The target was LexA, the SOS-response repressor, from Plesiocystis pacifica: MNAMDQLKQCRPLTARQARVLELIQVMTTERGYPPTRRELRDRLGLKSTTSVQEYLKALQAKGRIQLDAKVGRGIRIMGLLYLEK

The starting binder was an antibody Fv: VH: QVQLVQSGGGVVQPRRSLRLSCAASGFTISRYQMHWVRQAPGKGLEWVAVIIIVGGYTYYADSVKGRFTVSRDNSKNTLYLQMNSLRAEDTSVYYCARYRYPDAPSGRVSPAADTWGQGTLVTVSS VL: QPVLTQPPSASGSPGQRVTISCSGSSSKYEKYFINWYQQLPGTAPKLLIYSNNKRASGVPDRFSGSKSGTSASLAISGLQSEDEAVYYCAASDGIFSTDEVFGGGTKLTVL

Predicted structure:
């Protein structure tokens, strides 16, 4: 991981990005596994999974999640970054 | 079982500071949005502030922004409200509350305050 | 600034049905969720109704909520003396909302 990637991961979330991450954590805790993009769209009241994917990409770029595009439940929360607060 | 026990209130002079505490038992405080809501004597409820689950992000009502700070200490399972530059209009009973997202099978959801502390009176007077 | 308006008082006799209204000042409240809280004298508020019409755990089914457009209603059937309290409606706009806006409260008297 280069220095530019580390700097991007230190950037704060927007208010809306923080709420999406919170929802992912809540749903994962309730079920023991992460939500799908479709489930997130539904809970957030968004019209498309494309909008969900934009949030997920932003959260990954800021180091809060990792995405496995080949797995339907491929969202992994990077818990150490926000559990410290 | 689930409980919020508040402390730290009292009578203070204007422009002074006070810190309120809200100790949680029966649940882990960092897994929920924690809010502060106040009620002036004989008046209604007014939302004050929140600390959300992720990242410790905080948001405030305009009436307290810049003067009040919400924090939590996860090792003590305790929520705090630091109140600086207190004014007479801050006189209220202060409640801490646990907000929870409803468990719904589908559709949009919005959080609600399912657990409240007993309230702590803060009186700001000369 | 959006406002939730409630009548300041309401009353009913034991066994009767009472409704308490909650009106939003802006069309944006059409998409908001309404919660209802009961505050018994000298106590902290208690959640009664969440998400417009769902009862919180342990709340009797004689309490019900509804919402149409920017207006919401709390109905209490089979009114009992212990229902004498202040009732607050409150609104929030889903996951992206960070605050909750409270109505002014309705003091219910049981005659």
């Amino acid at each position: 991981m280069n220095a530019m990637d580390q700097l991007k991961q230190c950037r704060p979330l927007t208010a809306r990005q923080a709420r999406v991450l919170e929802l992912i954590q809540v749903m994962t805790t309730e079920r023991g596994y992460p939500p799908t993009r479709r489930e997130l769209r539904d809970r957030l009241g968004l019209k498309s999974t494309t909008s969900v994917q934009e949030y997920l990409k932003a959260l990954q770029a800021k180091g809060r999640i990792q995405l496995d595009a080949k797995v339907g439940r491929g969202i992994r929360i990077m818990g150490l970054l926000y559990l410290e607060k | 079982q689930v409980q919020l026990v508040q402390s730290g209130g009292g009578v203070v002079q204007p422009r002074r500071s006070l810190r309120l505490s809200c100790a949680a038992s029966g649940f882990t405080i960092s897994r929920y949005q924690m809010h502060w809501v106040r009620q002036a004597p004989g008046k209604g409820l007014e939302w004050v502030a929140v600390i959300i689950i992720v990242g410790g992000y905080t948001y405030y009502a305009d009436s307290v922004k810049g003067r009040f700070t919400v924090s939590r200490d996860n090792s003590k399972n305790t929520l705090y409200l630091q109140m600086n530059s207190l004014r007479a209009e801050d006189t209220s009973v202060y409640y801490c509350a646990r907000y929870r997202y409803p468990d719904a099978p589908s559709g949009r959801v919005s959080p609600a305050a399912d657990t409240w502390g007993q309230g702590t009176l803060v009186t700001v007077s000369s | 600034q959006p406002v939730l308006t409630q009548p300041p008082s309401a009353s009913g006799s034991p066994g009767q049905r009472v409704t308490i209204s909650c009106s939003g000042s802006s069309s944006k409240y059409e998409k908001y969720f309404i919660n209802w809280y009961q505050q018994l004298p000298g106590t902290a508020p208690k959640l009664l109704i969440y998400s417009n019409n769902k009862r919180a755990s342990g709340v009797p089914d004689r309490f019900s909520g509804s919402k149409s457009g920017t207006s919401a209603s709390l109905a209490i059937s089979g009114l009992q003396s212990e229902d004498e309290a202040v009732y607050y409606c409150a609104a929030s706009d889903g996951i992206f909302s960070t605050d909750e806006v409270f109505g002014g409260g309705t003091k219910l008297t049981v005659l």

The site covered the target's helical stretch from A15 to T29, the loop before it, and a patch from D42 to L46. Binder residues are marked VH or VL and numbered sequentially along each chain; unmarked residues are the target's. Nothing here was measured: all structures were predicted, and each effect came from comparing the modelled interfaces.

## Variant 1

We begin in CDR-H2 with VH Y59->R, where the tyrosine rested on A15. Predicted binding was reduced. The arginine found no steady partner, and VH Y57 lost hold of L13. A flat ring probably covered the alanine better than a flexible, charged chain could.

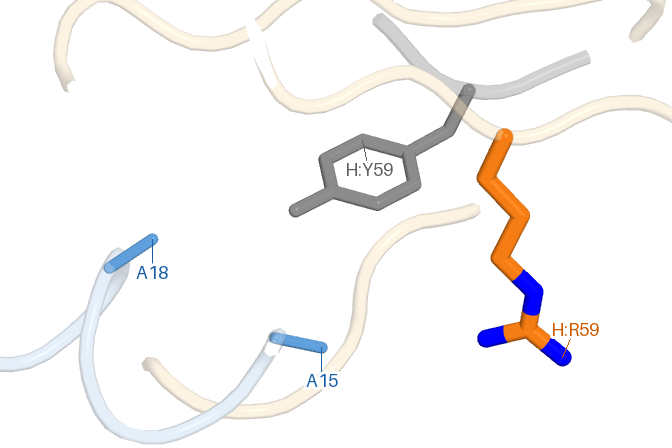
VH Y59->R near A15 and A18, with the old side chain gray, the new one orange and target residues blue. Throughout, dashed lines are the polar contacts of just the one model drawn; only those that persist from model to model count as bonds in the text.

## Variant 2

Next came VH G55->T/Y57->N. The glycine had no steady contact, while the tyrosine lay against L13 and A18 and hydrogen-bonded to the L13 backbone. The modelled interface deteriorated sharply. No reliable pose emerged; losing the ring or constraining the glycine's loop could each have been responsible.

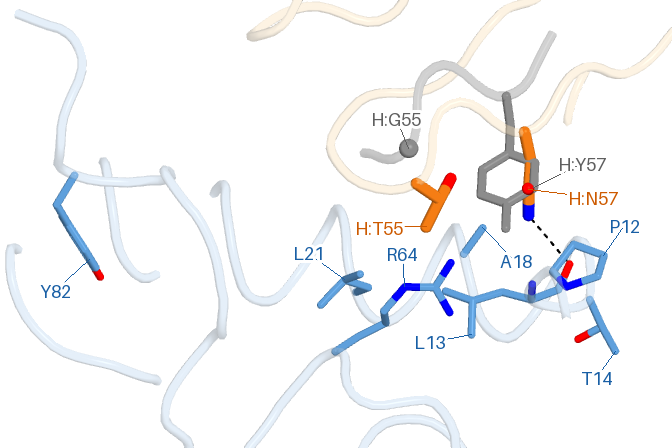
VH G55->T/Y57->N with target residues including L13, A18 and R64.

## Variant 3

VH I53->Q replaced an isoleucine that leaned on E22 and bonded to it through its backbone. This was expected to hurt. Glutamine still touched E22, but the hydrogen bond vanished, suggesting that the branched side chain had helped position the backbone.

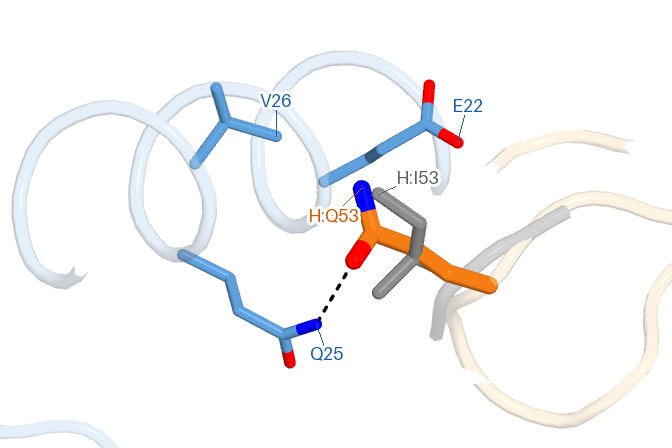
VH I53->Q beside E22, Q25 and V26.

## Variant 4

In VH S30->T/G107->N, the CDR-H1 serine had no lasting contact, and the CDR-H3 glycine grazed D42 and R43. The result was a large predicted loss. The binder could not be placed with confidence. Crowding at VH 107 was plausible, although the two swaps could not be separated.

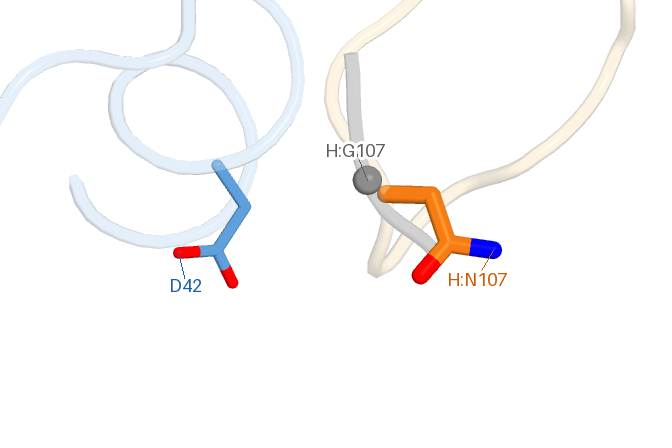
VH G107->N next to D42.

## Variant 5

VH Y57->N/A104->Q changed the tyrosine on L13 and A18, along with an alanine whose backbone bonded to R43. The pair was predicted to weaken binding. Glutamine kept that bond, whereas asparagine only brushed A18, and VH I52 slipped off A18 too. The missing ring seemed the likelier cause, though neither swap was tested alone.

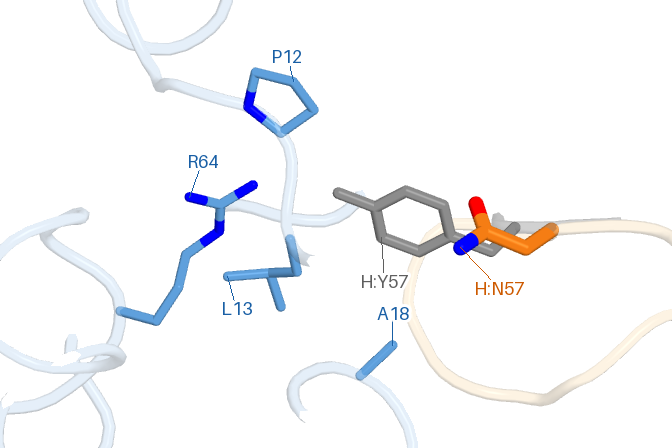
VH Y57->N near P12, L13, A18 and R64.

## Variant 6

VH R108->N altered a CDR-H3 residue that lay over L44 and G45 and made a backbone-to-backbone bond with D42. Predicted binding was greatly reduced. With no dependable pose to inspect, we can only suppose that asparagine was too short to cover this patch.

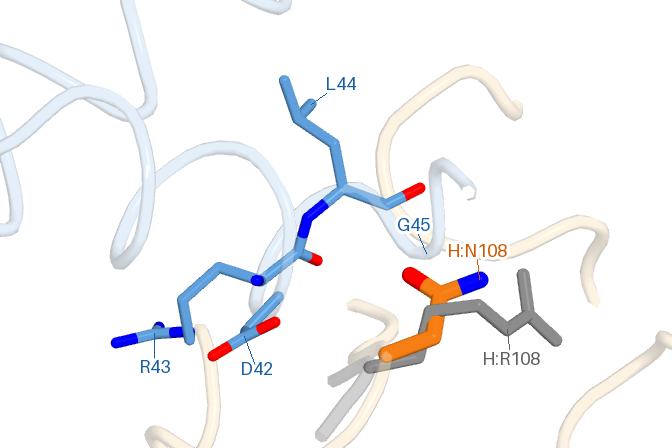
VH R108->N alongside D42, R43, L44 and G45.

## Variant 7

With VH V54->Y we return to CDR-H2, where valine sat against L21 and E22. The modelled interface deteriorated. Tyrosine reached further, touching A18 and hydrogen-bonding to Q25, but VH I52 lost A18 and VH I53 lost its bond to E22. The larger ring apparently made its contacts at its neighbours' expense.

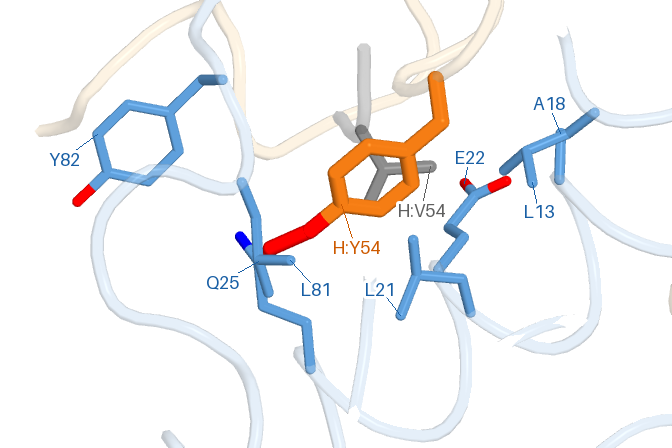
VH V54->Y among target residues including A18, L21, E22 and Q25.

## Variant 8

VH G56->D changed a CDR-H2 glycine that just skimmed K85. Predicted binding was improved, and this became the best design so far. The contacts did not explain it: aspartate had no steady partner, and VL F96 stopped touching R19. General attraction to a positively charged target was one possibility.

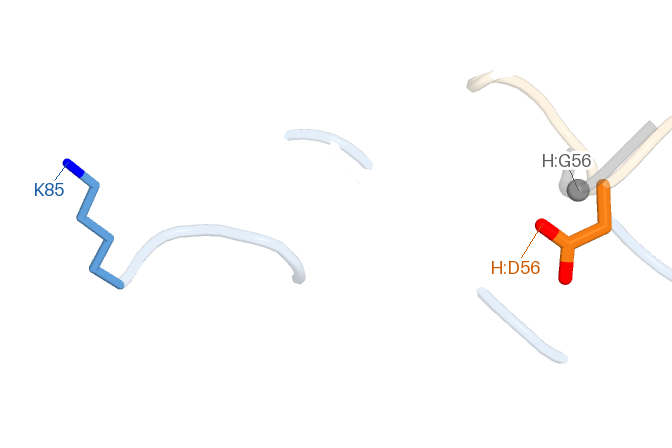
VH G56->D near K85.

## Variant 9

On that background, VL I95->V shortened a CDR-L3 side chain nestled against R19, L23 and L44. It was predicted to strengthen binding and was kept. Valine retained those contacts and restored a backbone bond to R19 seen in the starting design, while VH V109 gained a backbone bond with R43. The smaller hydrophobe may have let both loops settle closer.

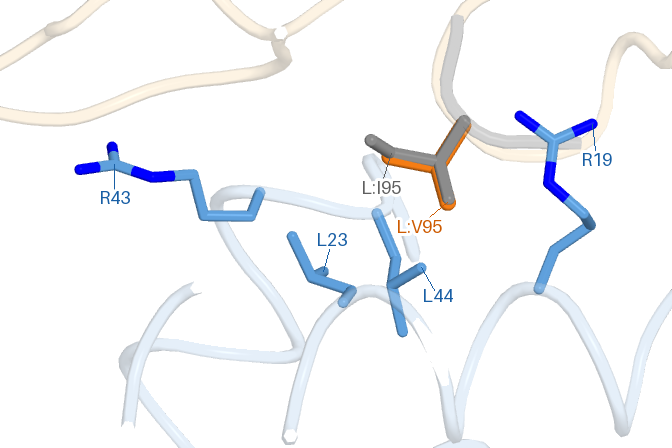
VL I95->V with R19, L23, R43 and L44.

## Variant 10

VH I29->F/P102->S changed residues in CDR-H1 and CDR-H3, neither in steady contact with the target. Together they gave a predicted gain, and both joined the best design so far. The new residues also stayed clear of the target, but VH D103 formed a salt bridge with R43, VH R31 reached T29, and VH Y101 settled against E22. Meanwhile VH Q33 left E22 and VH I52 left R19. The loops had presumably rearranged, though neither swap could be credited alone.

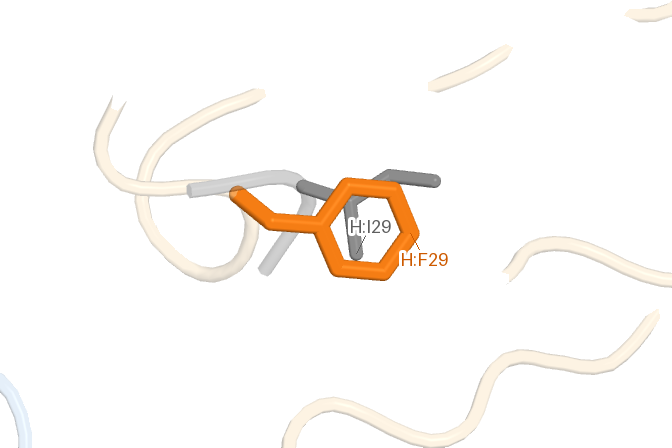
VH I29->F, with no target residue close enough to draw.

## Variant 11

VH S106->V replaced a CDR-H3 serine that lightly touched D42. This was expected to hurt considerably. No convincing pose was found, and so faint a contact explained little. Perhaps the loop could not accommodate a branched, nonpolar residue.

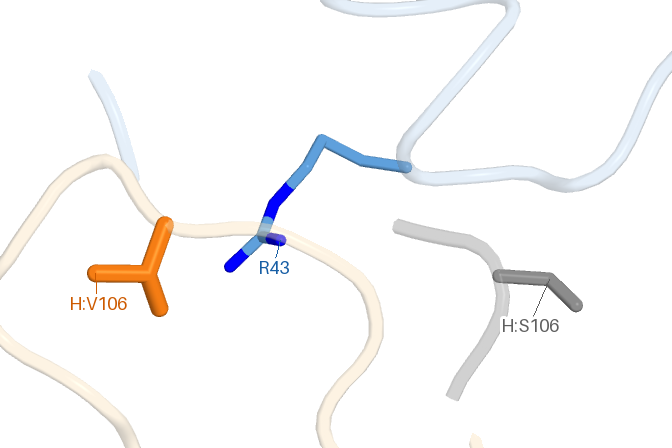
VH S106->V near R43, laid onto the earlier design's pose.

## Variant 12

VL V95->Q revisited the valine that contacted R19, L23 and L44 and bonded to R19 through its backbone. Predicted binding fell steeply. The pose became uncertain. Since isoleucine and valine had both fitted, a polar amide was probably ill suited to lying between the leucines.

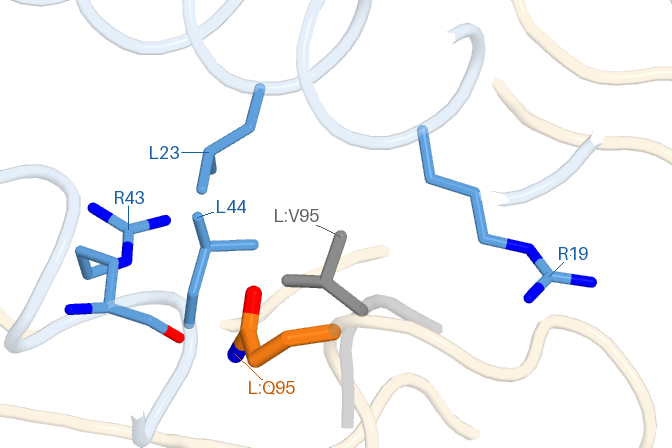
VL V95->Q with R19, L23, R43 and L44.

## Variant 13

VH G107->L changed the glycine whose backbone by now bonded to R43. The modelled interface deteriorated badly. Leucine merely grazed D42 and R43, and the VH D103 salt bridge broke, although VH R108 regained its backbone bond with D42. Together with variant 4, this suggested that the loop had little room for a side chain here.

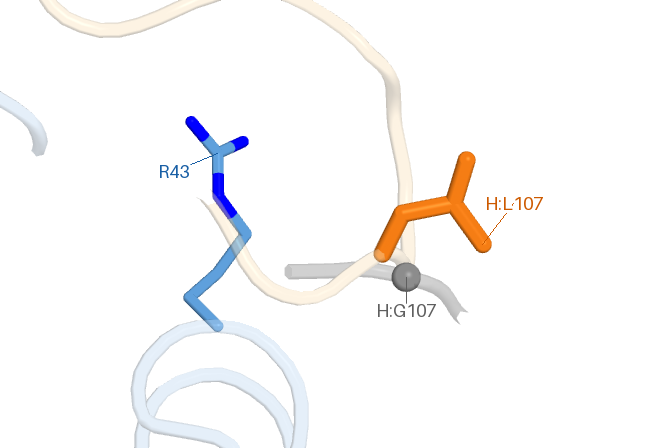
VH G107->L beside R43.

## Variant 14

VH V109->E replaced a CDR-H3 valine that pressed against R43 and paired with its backbone. A large predicted loss followed. Glutamate kept a backbone bond to R43 but neither packed against it nor formed a salt bridge. VH G107 lost R43, VH Q33 traded R19 for E22, and VL V95 lost L23. Nonpolar packing apparently mattered more here than an opposite charge.

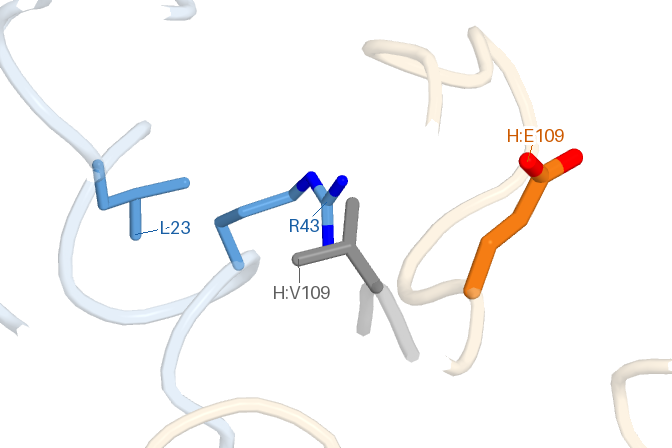
VH V109->E between L23 and R43.

## Variant 15

VH Q33->A removed a CDR-H1 amide that hydrogen-bonded to R19. This was predicted to weaken binding. Alanine scarcely reached E22, and new contacts from VH I52 to E22 and VH I53 to Q25 evidently did not make up for the lost bond.

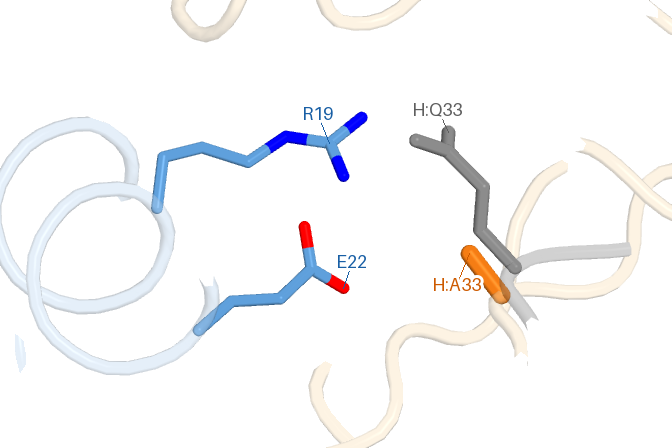
VH Q33->A near R19 and E22.

## Variant 16

VH I52->V trimmed a CDR-H2 isoleucine that rested on A18. Predicted binding was much reduced. Valine touched R19 instead. The extra carbon was probably needed to reach the small alanine, though that alone hardly explained the size of the loss.

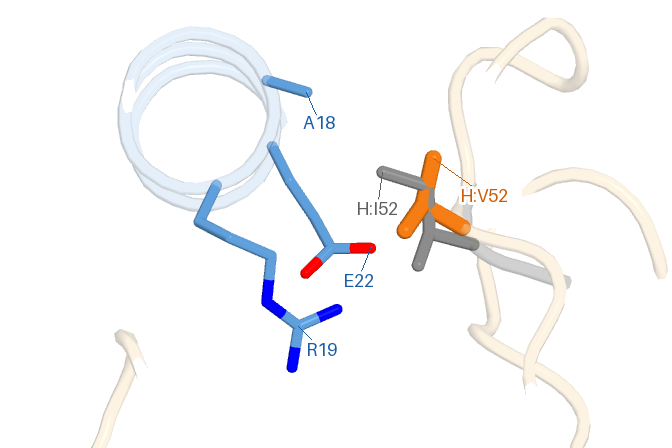
VH I52->V with A18, R19 and E22.

## What the target wanted

The best design overall was variant 10, carrying VH I29->F/G56->D/P102->S and VL I95->V. Its interface was modelled with confidence, and its predicted binding was far better than at the start.

Its sequence was: VH: QVQLVQSGGGVVQPRRSLRLSCAASGFTFSRYQMHWVRQAPGKGLEWVAVIIIVGDYTYYADSVKGRFTVSRDNSKNTLYLQMNSLRAEDTSVYYCARYRYSDAPSGRVSPAADTWGQGTLVTVSS VL: QPVLTQPPSASGSPGQRVTISCSGSSSKYEKYFINWYQQLPGTAPKLLIYSNNKRASGVPDRFSGSKSGTSASLAISGLQSEDEAVYYCAASDGVFSTDEVFGGGTKLTVL

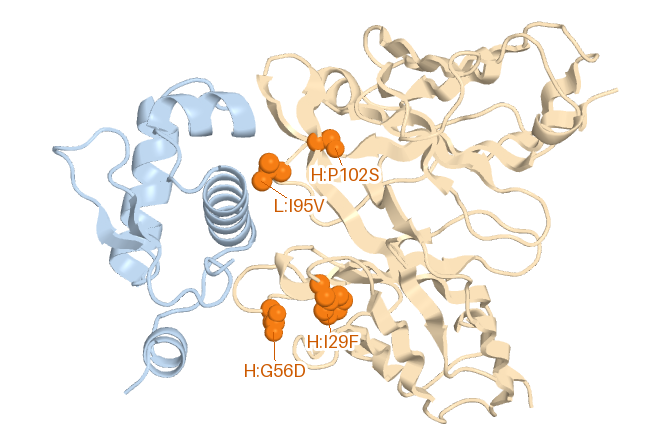
The final complex, with the target pale blue, the binder pale orange and the changed side chains as orange spheres.

Along the helix and the loop before it, the predictions favored closely fitted hydrophobes: isoleucine at VH 52 and 53, valine at VH 54, and tyrosine at VH 59 and probably VH 57. R19 and E22 took hydrogen bonds from VH Q33, VH Y101 and the binder's backbone. VL 95 suited a small, branched hydrophobe against L23 and L44, with VL F96, never varied, covering R16, V20, L44 and Y55.

Around R43, the models favored a salt bridge from VH D103, with serine at VH 106, glycine at VH 107, arginine at VH 108 and valine at VH 109. Aspartate at VH 56 and the VH F29/S102 pair were predicted to help without steady contacts of their own. The changes to avoid, by these predictions, were added bulk at VH 54, 106 or 107, shorter side chains at VH 33, 52 or 108, and polar or charged replacements at VH 53, 59 and 109 or VL 95.